The binder, a 64-residue minibinder, covered a surface of acyl-CoA dehydrogenase formed mostly by β-strands and bordered by loops. Two binder helices lay against this surface, and binder loops made further contacts.

Target sequence: MIKLIRADQYTKMLWKNGAGFTLEIARSQGEADFEWRISMADVTTSGPFSLFPNKQRIISVLDGQGMVLHVDNLPAKKLKQGDIFAFHGESQVQSGLVDGAIRDLNLIYDPAKFHARFQWLNEAAEQAFISSADLIFIFNQGGETEVNVDDDFVQLAAHETLKIEKKSGVTSINFPKKQLKSCYIIELIQR

Starting binder sequence: MGIKEIDPSALKTFEEVLEYLIGEIRSGKLSEEQARILKAQKEEYIRNILPGYDEALIEYFLKK

Here is the predicted structure of the unmutated complex.
């Protein structure tokens, strides 16, 4: 099954500390506690990250000049646009902004229930991509982008997301021409 | 050395995904072309998740 999610359909959630907001792209079904959630966040102020018990978290910087993360006792990690970073949802994380606000893409998920991959596909590669994942999300960070999912042709505008639920076996994803693409692929595989 | 600079749970989940990918490649259920594509995707995954950490660590995982 293929579903296009337009950017104006995302759910806005204001942060309790007033330092930014989150646009939720999609979440697992259920009311109380999600098993996975995909979102964008506008981060306007340096500060700590929220805690998500029993979850893994993967982020990438979509826009801005970058940020520096201090995770627990690990060395500081500088993230520029396109960098991908994974950490535990209960980690003590302090962020610093390199120069001004940033926007990031987040996946938060239950690693006892899912394997997850989170990858940036930029214009440098002609990409045939295959996946056996149960759920696949393609988030378009860049300009209008053409993508084929098996035999289906799709056109993604900036910040639109394509949700793909596995029909059978292996899903084939092709970007039919070299394009100035910048897409993220998020795969969720039930364990 | 480089492994100690990675969040332990992130390393664990990365290793579990890598084993899943290796299993898919070796399953015999993929065409020759699909297996080649998935092998390239595995290499790209290793390089994208560990950028800037340690070249030796990247090479270690690429040999798996």
């Amino acid at each position: 099954m293929i579903k296009l999610i337009r950017a104006d359909q995302y759910t806005k959630m204001l942060w309790k500390n007033g330092a930014g907001f989150t646009l939720e792209i999609a979440r697992s079904q259920g009311e109380a506690d999600f098993e996975w959630r995909i979102s964008m966040a506008d981060v306007t102020t340096s500060g700590p990250f929220s805690l998500f018990p029993n979850k893994q978290r993967i982020i990438s910087v979509l826009d801005g000049q970058g940020m520096v993360l201090h995770v627990d006792n690990l060395p500081a990690k500088k993230l520029k646009q396109g960098d991908i970073f994974a950490f535990h949802g209960e980690s003590q994380v302090q962020s610093g902004l390199v120069d001004g606000a940033i926007r990031d893409l987040n996946l938060i998920y239950d690693p006892a229930k899912f394997h997850a991959r989170f990858q940036w596909l930029n214009e440098a590669a002609e990409q045939a991509f295959i996946s056996s994942a149960d759920l696949i999300f393609i988030f378009n960070q860049g300009g209008e982008t053409e993508v084929n999912v098996d035999d289906d042709f799709v056109q993604l505008a900036a910040h639109e997301t394509l949700k793909i639920e596995k029909k059978s076996g292996v899903t084939s994803i092709n970007f039919p021409k070299k394009q100035l693409k910048s897409c993220y692929i998020i795969e969720l595989i039930q364990r | 050395m480089g492994i100690k600079e990675i969040d332990p749970s992130a390393l664990k989940t990365f290793e579990e995904v890598l084993e899943y990918l290796i299993g898919e490649i070796r399953s015999g259920k993929l065409s020759e072309e699909q297996a080649r594509i998935l092998k390239a995707q595995k290499e790209e995954y290793i390089r994208n998740i560990l950028p800037g950490y340690d070249e030796a660590l990247i090479e270690y995982f690429l040999k798996k």

All structures and binding effects described here were computed, not measured. Each round placed one or two swaps in the best binder so far, called the template. Residues belong to the binder unless marked as the target's.

## Round 1: Q41N

Q41N shortened a helix 2 glutamine that rested against target F129 and hydrogen-bonded to the backbone of target I130. All told, the variant was predicted to bind far more weakly. No reliable placement of the binder emerged, possibly because asparagine, one methylene shorter, could not reach that backbone.

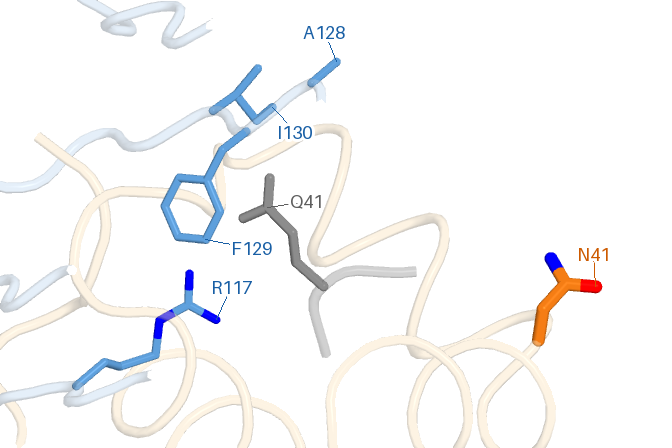
Q41N laid onto the template's pose near target F129 and I130, with the old side chain gray, the new one orange and target residues blue. Only one of the repeated predictions is pictured each time, with dashes for its possible hydrogen bonds; only those that persist from model to model count as bonds in the text.

## Round 2: V17W and L21D

V17W and L21D replaced two helix 1 residues that lay against target R117. When the pair was modeled, the complex was strongly destabilized. W17 touched target H115, A116 and R117, and D21 formed a salt bridge with that arginine, but contacts with target S91 and Q56 were lost. Either tryptophan's bulk or the replacement of a nonpolar leucine by a charge may have been responsible.

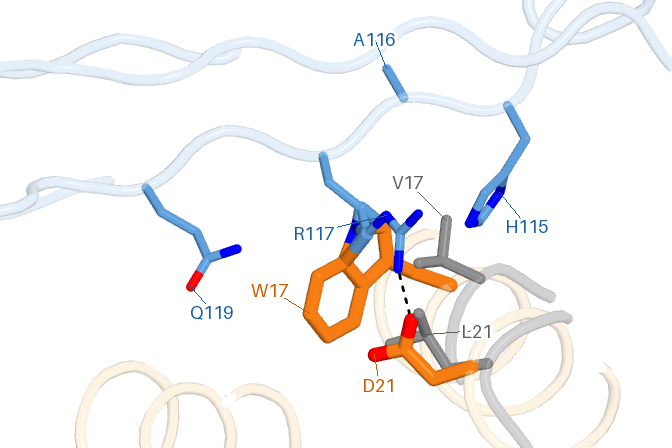
V17W and L21D beside target H115, A116 and R117.

## Round 3: I37T and N48H

I37T and N48H altered helix 2, where I37 touched target A128 and I130, and N48 grazed target I84, Q119 and W120. The pair seemed inconsequential for predicted binding. T37 retained only target I130, and H48 had no stable partner, suggesting that the lost contacts contributed little.

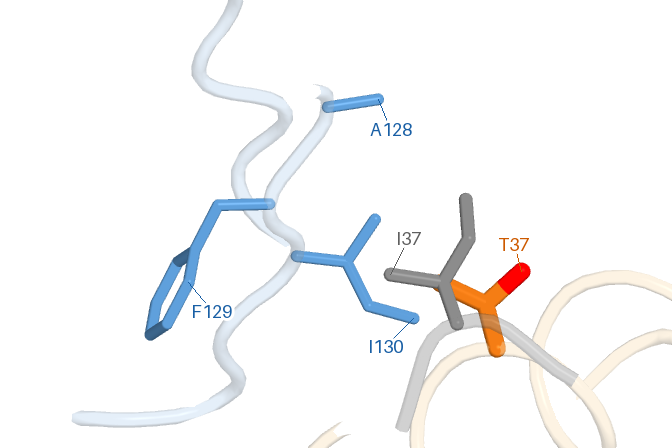
I37T beside target A128, F129 and I130.

## Round 4: N48Q

N48Q lengthened the amide side chain that grazed target I84, Q119 and W120. The predicted affinity exceeded that of the starting design, and the variant became the template. Q48 settled against target I84 and W120 and hydrogen-bonded to the latter's backbone. The extra methylene probably gave it a flexible reach that asparagine and histidine lacked.

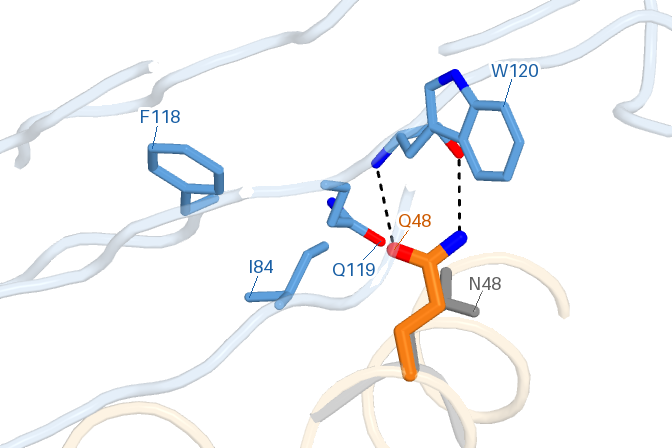
N48Q beside target I84, Q119 and W120.

## Round 5: Y45I

Y45I removed a helix 2 aromatic ring that lay on target R117 and Q119. With this swap applied, binding was expected to go down. I45 touched the same residues, and contacts were even gained elsewhere. A branched side chain may have covered these long target side chains less well than a flat ring.

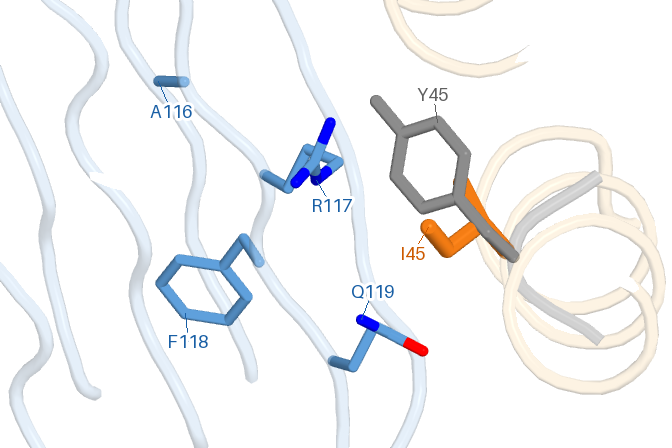
Y45I beside target R117 and Q119.

## Round 6: E5D and P51N

E5D and P51N changed two loop residues, of which E5 brushed target L74 and P75, and P51 brushed target K77. The computed binding call was a gain, and both swaps joined N48Q in the template. D5 rested on target P75, while N51 hydrogen-bonded to target D83 and, through its backbone, to target K77. Elsewhere, T13 reached target P111 and E24 formed a salt bridge with target R117. Removing the rigid proline may have let its loop settle, although neither swap was tested alone.

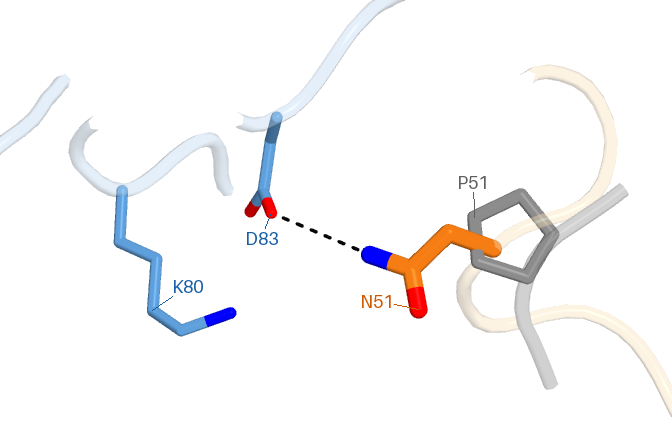
P51N beside target K80 and D83.

## Round 7: N51E

N51E put a negative charge on the residue bonded to target K77 and D83. Overall, the variant was predicted to bind about as well as the template, which was retained. E51 kept the backbone bond to target K77 but lost the bond to target D83, and Q48 no longer packed against target W120. The bond to target D83 therefore appeared dispensable.

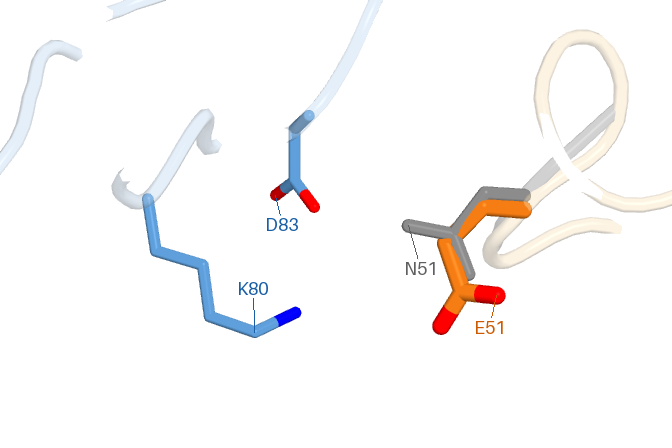
N51E beside target K80 and D83.

## Round 8: Q41N

Q41N was repeated in the updated template, where Q41 still engaged target F129 and the backbone of target I130. When the swap was modeled, the complex was again greatly destabilized. The binder could not be placed with confidence, suggesting that the contacts added since round 1 could not compensate for the shorter side chain.

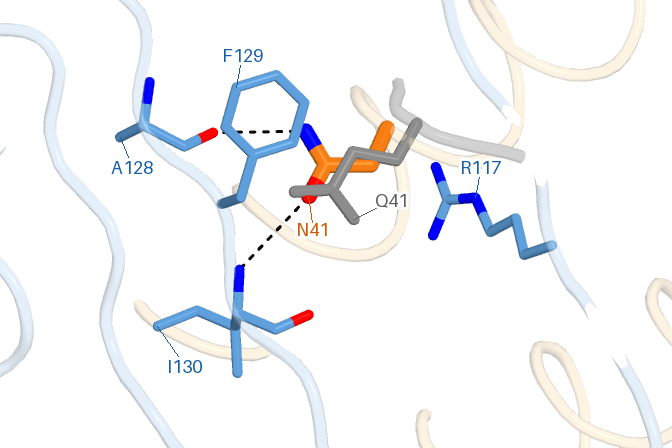
Q41N beside target A128, F129 and I130.

## Round 9: I6M and I37Q

I6M changed a loop residue that skimmed target L74, and I37Q replaced the isoleucine on target A128 and I130. Together they appeared to matter little for predicted binding. M6 remained marginal, while Q37 stayed on target I130 and hydrogen-bonded to the backbone of target A128. Loss of the salt bridge between E24 and target R117 may have offset this new bond.

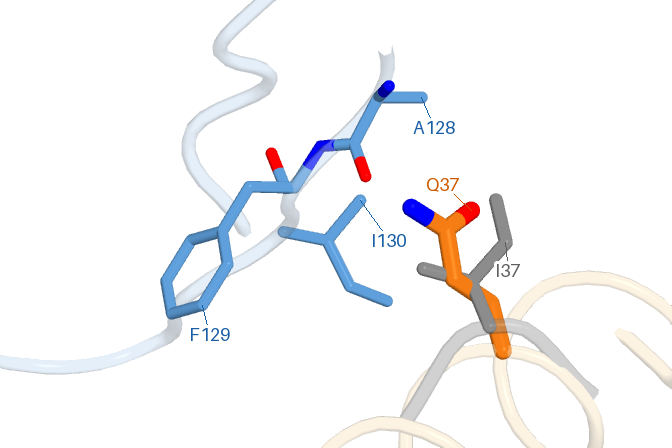
I37Q beside target A128, F129 and I130.

## Round 10: A10V and Y45F

A10V enlarged a helix 1 residue touching target A86, and Y45F removed the hydroxyl from the ring on target R117 and Q119. The computed affinity roughly equaled the template's. V10 additionally reached target F87 and H88, but D7 and S9 lost their packing there, and T13 lost a hydrogen bond to target Q56. F45 kept both partners, consistent with the ring mattering more than its hydroxyl.

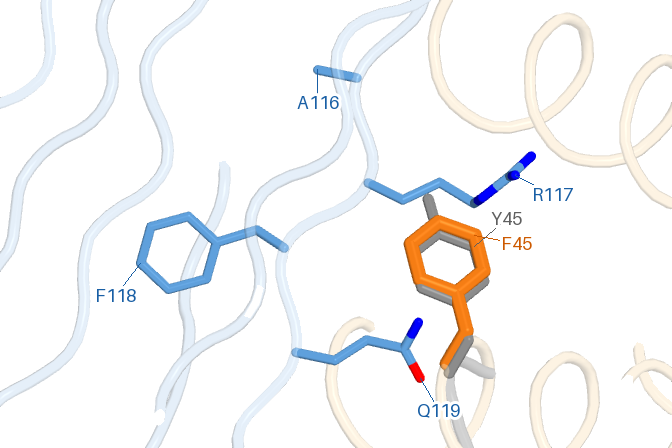
Y45F beside target R117 and Q119.

## Round 11: Q34E

Q34E charged a helix 2 residue that leaned on target I130. With the swap in place, binding was expected to stay flat. E34 preserved the contact, which probably relied on the shape shared by the two side chains.

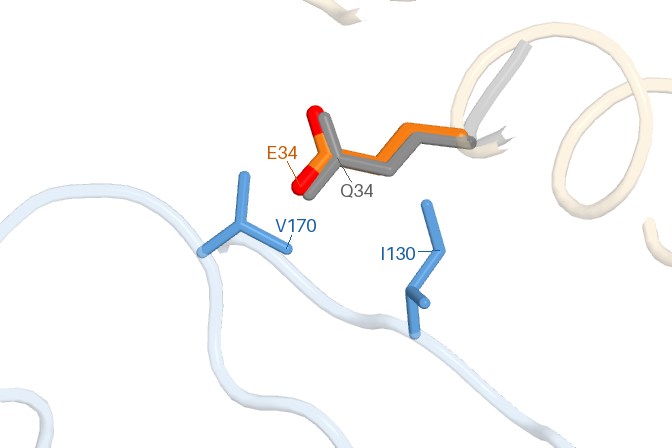
Q34E beside target I130 and V170.

## Round 12: A10S and Y45F

A10S added a hydroxyl to the residue on target A86, while Y45F again removed one from the ring on target R117 and Q119. The modeled result was essentially no change in binding. S10 hydrogen-bonded to target Q56 and the backbone of target F87 and H88, and F45 held its contacts. D7 lost its packing on target F87 and T13 its bond to target Q56, so gains and losses may have balanced.

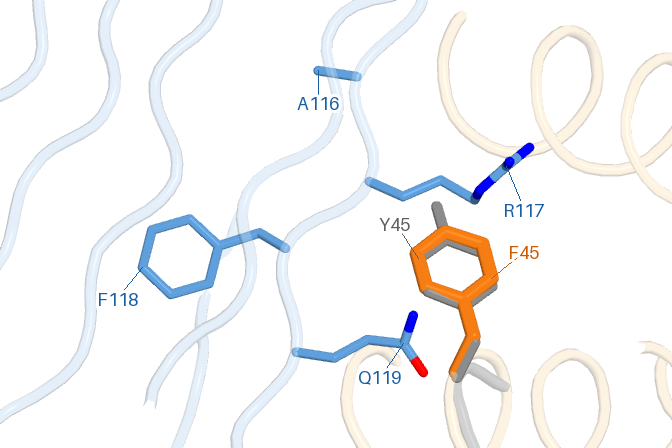
Y45F beside target A116, R117, F118 and Q119.

## Round 13: E24D and L38Y

E24D shortened the helix 1 glutamate bonded to target R117 and S132, and L38Y enlarged a helix 2 leucine on target I130. On balance, the variant was predicted to bind much more weakly. D24 kept the salt bridge and bonded to target S132 through its own backbone, while Y38 stayed on target I130 and hydrogen-bonded to target R117. The binder shifted, however, rearranging contacts near its N-terminus. Either the shorter acid or the bulkier ring could have forced a poorer fit.

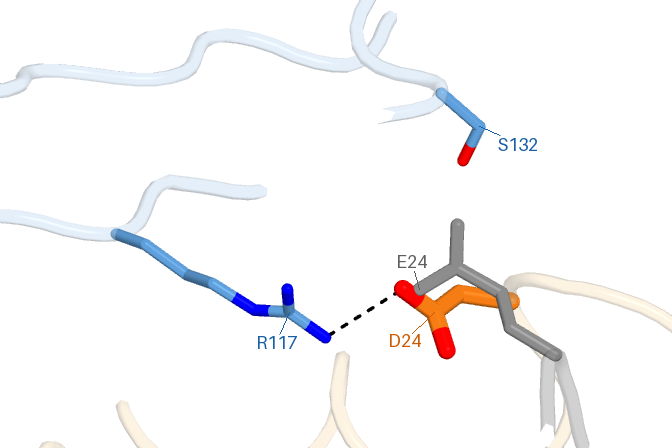
E24D beside target R117 and S132.

## Round 14: Y20R and E24R

Y20R and E24R placed two arginines in helix 1, where Y20 covered target H115 and I189, and E24 bonded to target R117 and S132. The pair seemed neutral for predicted binding. R20 kept both contacts, and R24 still hydrogen-bonded to target S132. The salt bridge was lost, which suggested that it was not essential.

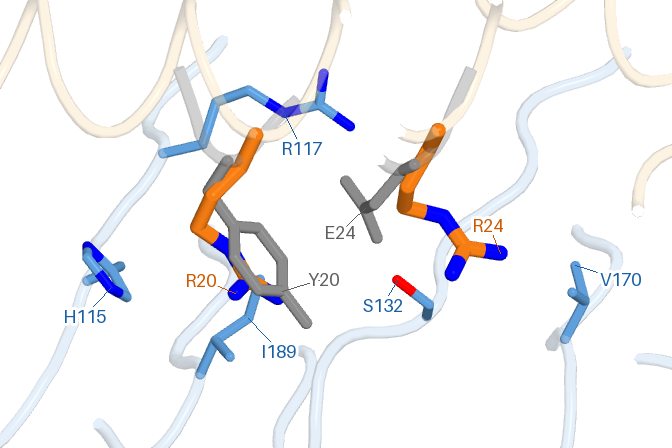
Y20R and E24R beside target H115, R117, S132 and I189.

## Round 15: I6W and Q41K

I6W enlarged the residue skimming target L74, and Q41K replaced the glutamine engaging target F129 and I130. The predicted affinity trailed the template's. W6 remained peripheral, while K41 touched target F129 without bonding to the backbone of target I130, and L38 lost contact with that isoleucine. Given the Q41N results, the missing hydrogen bond was a plausible cause, although Q41K was not tested alone.

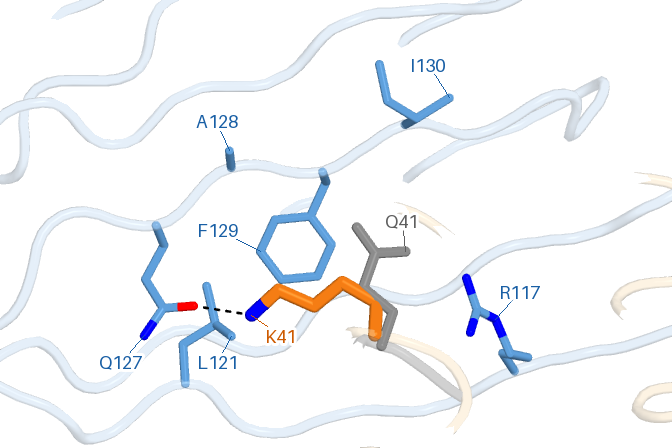
Q41K beside target R117, F129 and I130.

## Final design

The best design was the round 6 template, carrying E5D, N48Q and P51N. It was predicted to bind far better than the starting design, and its interface was modeled with confidence.

Final binder sequence: MGIKDIDPSALKTFEEVLEYLIGEIRSGKLSEEQARILKAQKEEYIRQILNGYDEALIEYFLKK

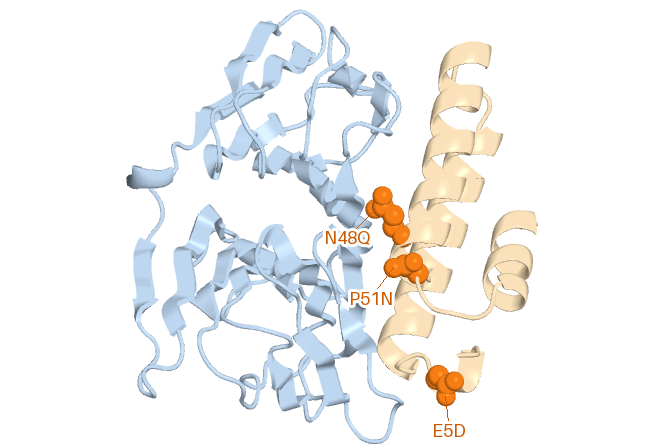
The final complex, with the target pale blue, the binder pale orange and the side chains changed by E5D, N48Q and P51N as orange spheres.

The predictions favored a binder whose helix 2 hydrogen-bonded to the backbone of the target's strands, with glutamine at position 41 reaching target I130 and glutamine at 48 reaching target W120. They also favored an aromatic ring at 45 over target R117 and Q119, and aspartate at 5 together with asparagine or glutamate at 51. In the combinations tried, position 10 accepted small side chains, 20 and 24 accepted arginine, and 34 and 37 accepted polar residues that still touched target I130. The predictions argued most strongly against shortening Q41 and against the pairs V17W with L21D and E24D with L38Y, both of which changed side-chain size around target R117. To a lesser degree, they disfavored isoleucine at 45 and lysine at 41 paired with tryptophan at 6.